The starting design was a nanobody of 113 residues, directed against the endoribonuclease YbeY from an Omnitrophica bacterium.

Target: MKIEITNRQKIKRVNLKQLRRYLTKTARLLSISGKKISLLLCDNKLITDLNQRYFKKARPTDVIAFNLSDCFDPDYLGEVVVSVEEAVKVSGQLDLPWQEELLLYCVHGVLHLLGYDDRSKIKRAAMEKKQLQIMRVIK

Starting nanobody: DVQLVESGGGLVQPGGSLRLSCAASESSFIPAIDAWYRQGPGEQRELVAVILLSGVTKYADSVKGRFTISRDNAKNMVYLLMSNLRPEDTAVYYCNRDGAEPWGQGTQVTVSS

Modelled complex:
């Protein structure tokens, strides 16, 4: 999978090479190795502004996914926006490495680009199970 | 409501260049998904170029290599640099943010020998 990463945050020094490697493995597991995505790493200020603009919610979120598969390139899935700041905050509350929380947000965004849905409790639980299965294999 | 105003169109010869401008009324520094569309006579409006939240650009095959979309967030401006223009590029060009209504009046580009 071709992954174009843009880093617009200074919260943590993210190992972009390793992140790209994990997401390439994710793509193989999901049978999307020939697809392309854009990944934007940001802070809570930016993702809150985007959440308000696109979803009318003036609060931080962990990940936003924009499906753009019908734009120009049938191999381009879309753009995933992930808050590194939220990953640090949540991981601290859960006593987990922030790098793992960040990777989970990226995997979550990729699943959304593939049409996975977390709007109901049943769908959310199924999506979370899929995310954990992926995380165990790619690390 | 964001108002988008297109400008910079005109009459040019084949092979010529133009730069279109799109002014947005909001004064936000946050990026948006901005795009240029065009509509030729009797045709449907078609997407020509898009610039994503990250700054990644995508183009229709018909304009790839000839057109460049760019954005200046500080000035809240979106541009379309068109080079090596062809008669088939004749259209009204519209900028749009997030694919949403309302559409502006557009700016006419006419490429004619």
């Amino acid at each position: 999978m071709k992954i174009e990463i843009t880093n617009r945050q200074k919260i943590k020094r993210v190992n972009l090479k390793q992140l790209r490697r994990y997401l390439t493995k994710t793509a193989r597991l999901l049978s999307i190795s020939g697809k392309k995505i854009s990944l934007l790493l940001c802070d809570n200020k930016l993702i809150t502004d985007l959440n308000q603009r696109y979803f009318k919610k003036a609060r931080p979120t962990d990940v936003i996914a924009f499906n753009l598969s019908d734009c120009f390139d049938p191999d381009y899935l879309g753009e995933v926006v992930v808050s590194v700041e939220e990953a640090v905050k949540v991981s601290g509350q859960l006593d987990l490495p922030w790098q793992e929380e960040l990777l989970l947000y990226c995997v979550h965004g990729v699943l959304h680009l593939l049409g996975y849905d977390d709007r109901s409790k049943i769908k959310r639980a199924a999506m979370e199970k899929k995310q954990l299965q992926i995380m165990r294999v790619i690390k | 409501d964001v108002q988008l105003v297109e400008s910079g169109g005109g009459l040019v010869q084949p092979g010529g260049s133009l730069r279109l401008s799109c002014a947005a009324s909001e004064s936000s520094f946050i990026p948006a998904i901005d795009a240029w569309y065009r509509q030729g006579p009797g045709e449907q409006r078609e997407l020509v170029a898009v610039i994503l939240l990250s700054g990644v650009t995508k183009y229709a095959d018909s304009v790839k290599g000839r057109f460049t979309i760019s954005r200046d967030n500080a000035k809240n401006m979106v541009y379309l640099l068109m080079s090596n223009l062809r008669p088939e590029d004749t259209a009204v060009y519209y900028c749009n943010r997030d694919g949403a209504e309302p559409w502006g009046q557009g700016t006419q580009v006419t490429v004619s020998s």

Residues are numbered sequentially along each chain, not by an antibody convention. All structures and binding effects here are model predictions, and experiments might show otherwise.

The nanobody's CDR1 lay against a target helix bearing Leu46, Asp49, Arg53 and Tyr54. In CDR2, Leu53 and Ser54 made hydrogen bonds to the target's Arg8 and Glu79, while Val50 and Lys58, with framework residues Leu47 and Ala60, gathered around the target's loop residue Phe72. From CDR3, Asp98 formed a hydrogen bond to the target's Tyr54. This design served as the first lead.

In the first trial, the variant with tyrosine in place of the binder's Ser54 showed a large loss in predicted affinity. The serine had rested on the target's Thr6 and formed hydrogen bonds with Arg8 and Glu79. With tyrosine, no reliable binding arrangement emerged, suggesting too little room for a ring.

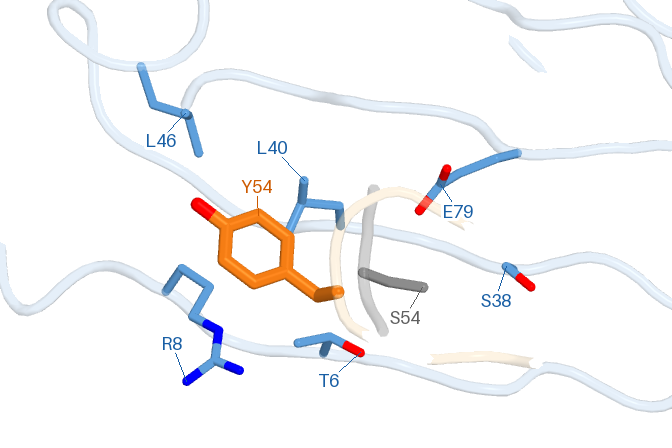
Tyrosine in place of binder Ser54 near target Thr6, Arg8 and Glu79, with the old side chain gray, the new one orange and target residues blue. Each close-up shows one of several predicted models, with close polar atoms joined by dashes; only those that persist from model to model count as bonds in the text.

For the binder carrying valine in place of Lys58, predicted association was favored over the current lead. Both residues touched the target's Phe72 and Tyr76, but a compact hydrocarbon probably suited these rings better than a flexible, charged chain. Elsewhere, the binder's Ser54 gained a hydrogen bond to the target's Ser38. The mutation was kept.

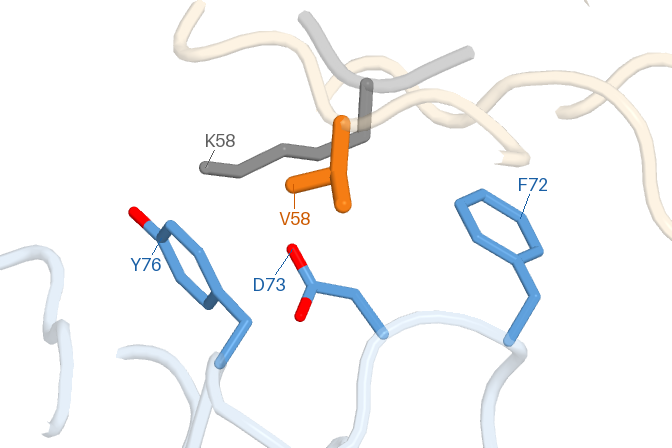
Valine in place of binder Lys58, beside target Phe72, Asp73 and Tyr76.

With threonine in place of Ile30 and tyrosine in place of Asp98, modelled binding improved. Threonine traded packing on the target's Asp49 and Arg53 for a hydrogen bond to Arg53. Tyrosine gave up the aspartate's links to the target's Arg53 and Tyr54, instead bonding to the backbone of Asn67 and lying against Leu68 and Cys71. Neither mutation could be credited alone, and both were carried forward.

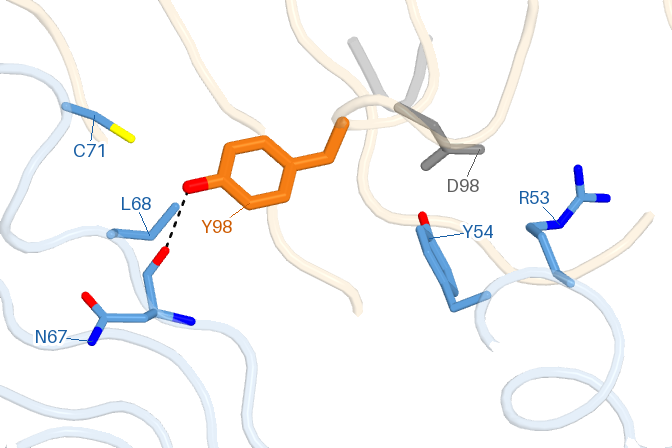
Tyrosine in place of binder Asp98, with target Arg53, Tyr54, Asn67, Leu68 and Cys71.

Tryptophan in place of Ser54 brought a steep drop in predicted affinity. The serine's hydroxyl had bonded to the target's Ser38 and Glu79, whereas the variant could not be placed with confidence. As with tyrosine, a large ring appeared incompatible with this close polar fit.

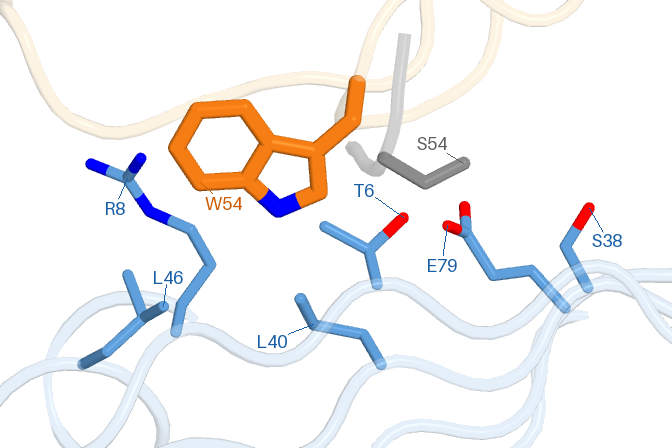
Tryptophan in place of binder Ser54, near target Arg8, Ser38 and Glu79.

With leucine in place of Pro31, computed association was disfavored relative to the current lead. Leucine still touched the target's Leu46 but lost the proline's contact with Asp49 and its backbone hydrogen bond to Arg53. Proline restricts the backbone and may have held CDR1 in a useful shape.

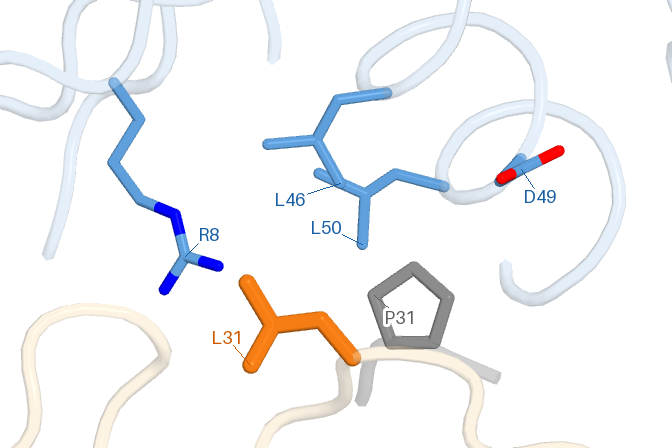
Leucine in place of binder Pro31, beside target Leu46, Asp49 and Leu50.

When phenylalanine stood in place of Ile33 and valine in place of Tyr98, predicted binding suffered badly. Phenylalanine still met the target's Phe66, but the backbone hydrogen bond to Tyr54 disappeared. Valine only grazed the target's Tyr54, abandoning Asn67, Leu68 and Cys71. Either mutation could have been responsible.

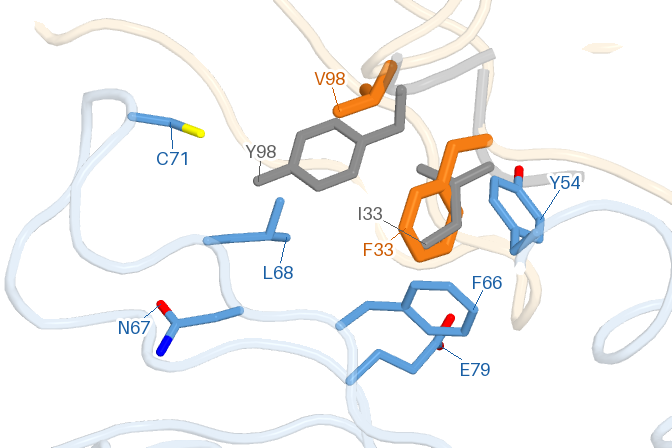
Phenylalanine in place of binder Ile33 and valine in place of Tyr98, with target Tyr54, Phe66, Asn67 and Leu68.

The variant with arginine in place of Thr30 showed a large loss in computed affinity. A hydrogen bond to the target's Arg53 gave way to two neighboring positive charges, and the binder's Glu26 lost its salt bridge to that same arginine. Repulsion was a plausible cause, perhaps compounded by the longer side chain.

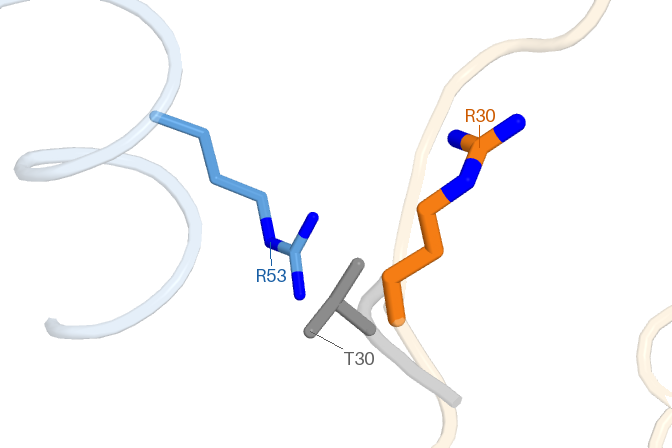
Arginine in place of binder Thr30, next to target Arg53.

For the binder carrying asparagine in place of Val50 and arginine in place of Leu52, modelled association was strongly disfavored. Valine had rested on the target's Phe72, and leucine on Leu68, Tyr76 and Glu79. No dependable complex was found for the pair, possibly because polar groups had been introduced against a largely hydrophobic surface.

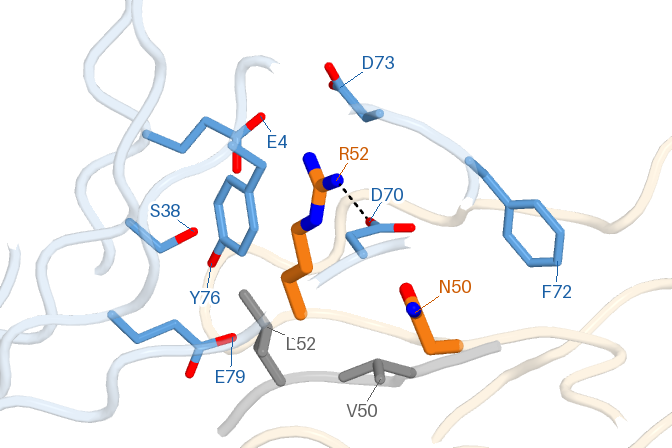
Asparagine in place of binder Val50 and arginine in place of Leu52, near target Phe72, Tyr76 and Glu79.

With leucine in place of Tyr98, predicted binding improved. The tyrosine's contacts with the target's Asn67, Leu68 and Cys71 were exchanged for packing on Phe66, and the binder's framework Lys64 gained a salt bridge to the target's Asp73. A snug hydrophobic contact was apparently worth more here than the tyrosine's hydrogen bond. This variant became the current lead.

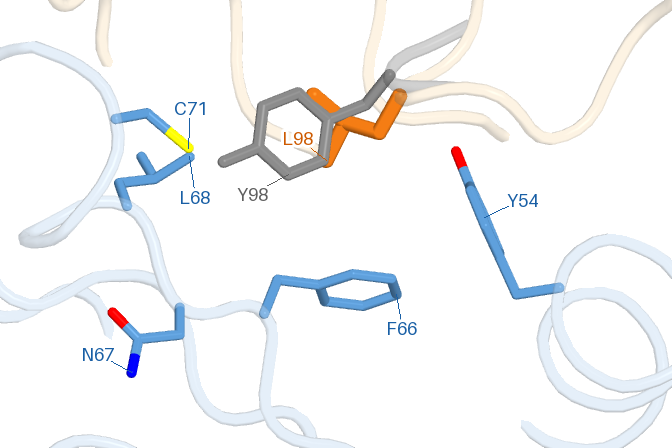
Leucine in place of binder Tyr98, with target Phe66, Asn67, Leu68 and Cys71.

Arginine in place of both Ala32 and Ser54 produced a large loss in predicted affinity, and the way the variant bound was left uncertain. Alanine had sat against the target's Arg53, and serine near its Arg8, so both mutations put bulk and positive charge close to an existing arginine. Their effects could not be separated.

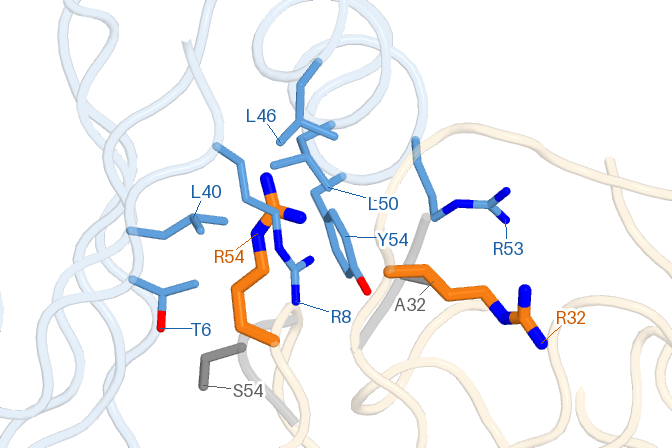
Arginine in place of binder Ala32 and Ser54, with the variant laid onto the earlier design's pose near target Arg8 and Arg53.

For the binder carrying tyrosine in place of Leu53, computed association was heavily disfavored relative to the current lead. Leucine had nestled among the target's Leu40, Leu50 and Glu79 while its backbone bonded to Arg8 and Glu79. Tyrosine yielded no trustworthy pose, probably because a longer, rigid side chain could not fit while the backbone stayed in position.

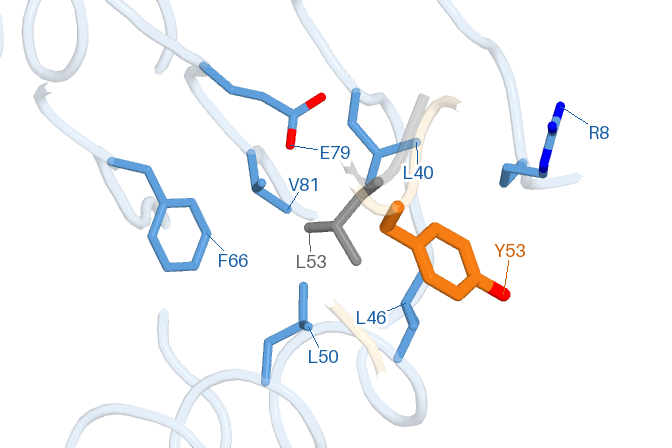
Tyrosine in place of binder Leu53, among target Arg8, Leu40, Leu50 and Glu79.

With tryptophan in place of Thr30, modelled binding suffered greatly. In the current lead, threonine lay against the target's Asp49 and Arg53. Tryptophan retained only Arg53, and the binder's Ala32 lost touch with that residue. Taken with the arginine result, this suggested that position 30 tolerated long or bulky side chains poorly, charged or not.

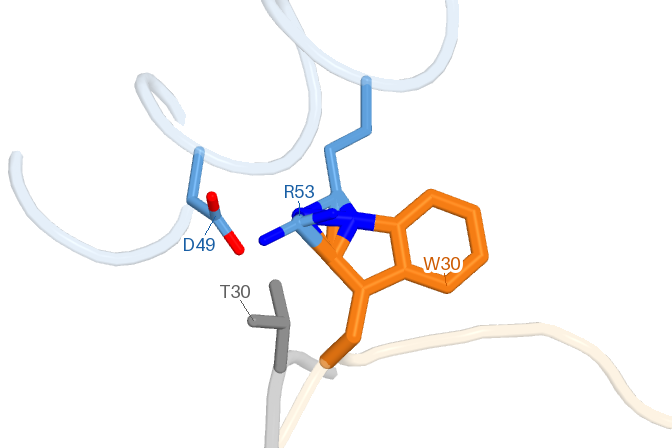
Tryptophan in place of binder Thr30, beside target Asp49 and Arg53.

The variant with tyrosine in place of Val50 and glutamine in place of Glu101 fell sharply in predicted affinity. Tyrosine extended beyond the target's Phe72 to Leu68 and Cys71, but neutral glutamine lost the glutamate's salt bridge to Arg53. The bridge from the binder's Lys64 to the target's Asp73 also vanished. Broader packing evidently did not compensate, and the ring may itself have been disruptive.

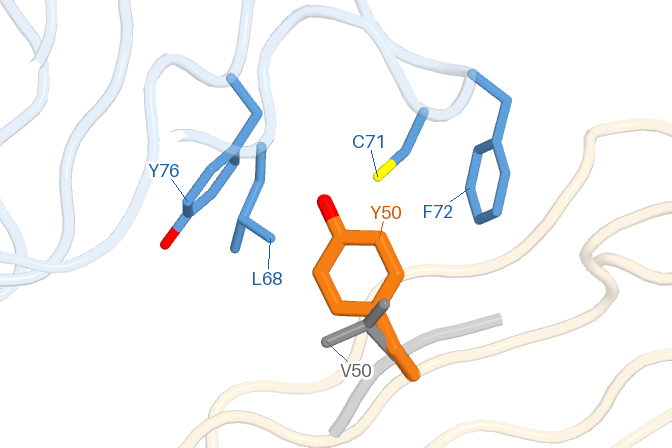
Tyrosine in place of binder Val50, with target Leu68, Cys71 and Phe72.

With tyrosine in place of Ile33, predicted association was strongly disfavored. Tyrosine kept the backbone hydrogen bond to the target's Tyr54 and the contact with Phe66, and added packing on Tyr54 and Leu68. However, the binder's Thr30, Leu53 and Ala100 each lost a contact. The ring may have displaced its neighbors, a reading consistent with the earlier variant containing phenylalanine here.

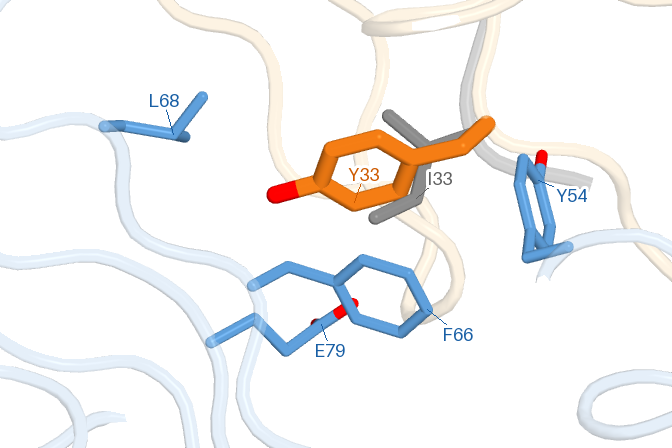
Tyrosine in place of binder Ile33, among target Tyr54, Phe66 and Leu68.

Given isoleucine in place of Val56 and phenylalanine in place of Val58, computed binding suffered severely. Isoleucine kept the target's Glu4 but lost Tyr76, while phenylalanine touched the same Phe72, Asp73 and Tyr76 as valine had. The binder's Lys64 also lost its salt bridge. These modest changes did not fully explain so large an effect.

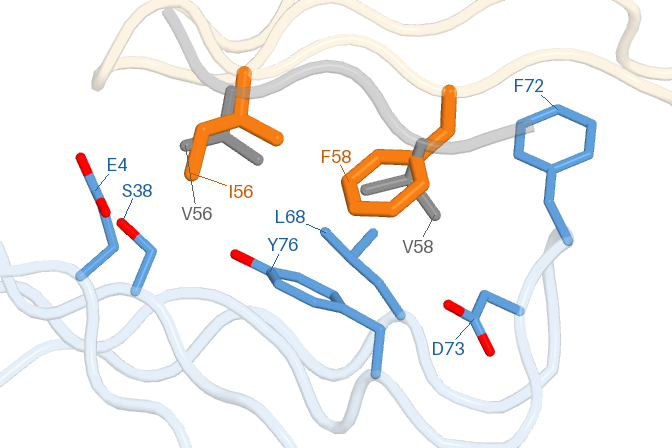
Isoleucine in place of binder Val56 and phenylalanine in place of Val58, with target Glu4, Phe72, Asp73 and Tyr76.

Valine in place of Arg97 gave a loss in predicted affinity. It removed a positive charge near the target's Arg53, but also the packing on that residue and a backbone hydrogen bond to Tyr54, which valine merely rested against. The binder's Glu26 lost its salt bridge too. The arginine's contacts seemed to outweigh any repulsion.

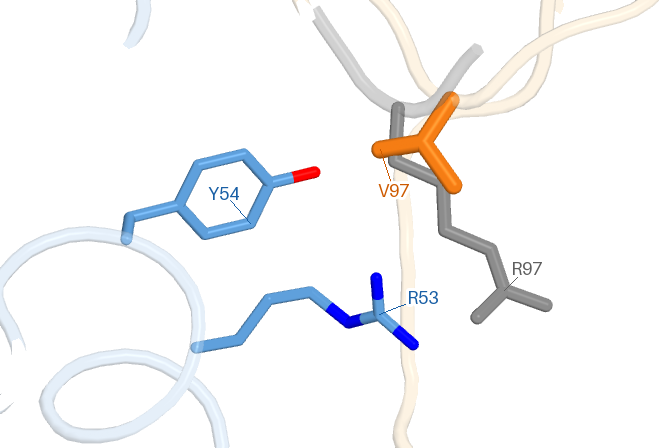
Valine in place of binder Arg97, beside target Arg53 and Tyr54.

For the binder carrying arginine in place of Leu98 and glycine in place of Ala100, modelled association was disfavored relative to the current lead. Arginine left the target's Phe66 and only brushed nearby residues. Glycine, lacking a methyl group, lost the alanine's hold on the target's Arg53 and Tyr54. Both mutations removed hydrophobic contacts, so either might have accounted for the decline.

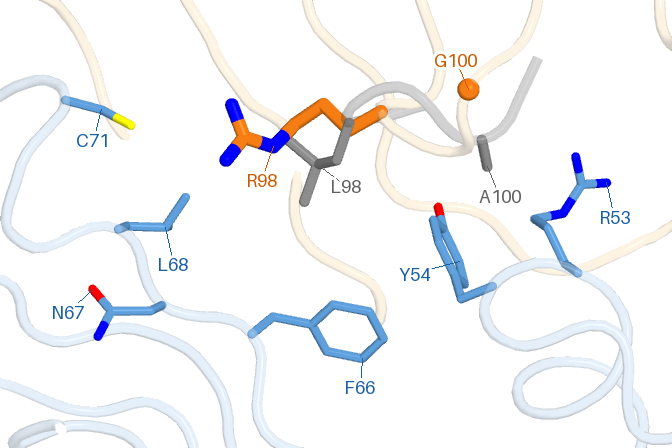
Arginine in place of binder Leu98 and glycine in place of Ala100, with target Arg53, Tyr54 and Phe66.

With aspartate in place of Ser54 and tryptophan in place of Val56, predicted binding suffered heavily, and no convincing complex was obtained. Serine had bonded to the target's Ser38 and Glu79, and valine had fitted against Glu4 and Tyr76. Aspartate may have been repelled by Glu79, or tryptophan may have been too large.

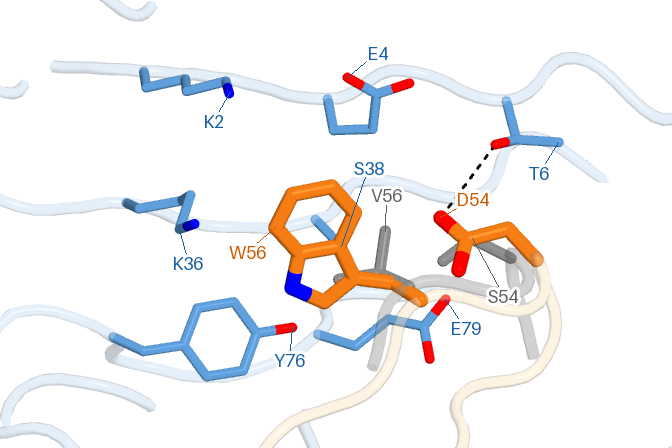
Aspartate in place of binder Ser54 and tryptophan in place of Val56, near target Glu4, Ser38, Tyr76 and Glu79.

The best design overall therefore carried threonine in place of Ile30, valine in place of Lys58 and leucine in place of Asp98. It was predicted to bind far better than the starting nanobody, with a confidently modelled interface.

Final nanobody: DVQLVESGGGLVQPGGSLRLSCAASESSFTPAIDAWYRQGPGEQRELVAVILLSGVTVYADSVKGRFTISRDNAKNMVYLLMSNLRPEDTAVYYCNRLGAEPWGQGTQVTVSS

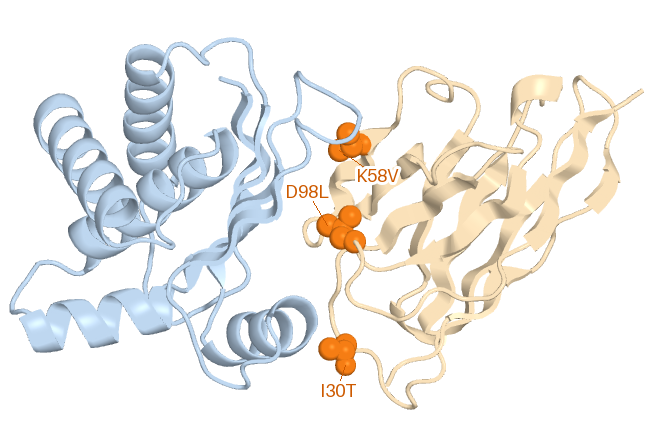
The whole final complex, with the target pale blue, the binder pale orange and side chains that differ from the start as orange spheres.

For this target, the predictions favored compact side chains matched to three regions. Around the target's Arg8, Ser38 and Glu79, they favored the binder's Leu53 and small, hydrogen-bonding Ser54. Against the target's Phe66, Leu68, Phe72 and Tyr76, they favored aliphatic residues: the binder's Ile33, Leu52 and Leu98, and valines at 50, 56 and 58. Along the helix bearing the target's Arg53 and Tyr54, the preferred binder had small residues at 30, 32 and 100, proline at 31, arginine at 97, and Glu26 and Glu101 as salt-bridge partners, although several of these were tested only in pairs or not at all.

The predictions argued against aromatic rings at binder positions 30, 33, 53 and 54, against new positive charge beside the target's Arg53 and, less certainly, against polar residues on its hydrophobic patch. Touching more of the target was no benefit when a larger side chain came at the expense of its neighbors' contacts.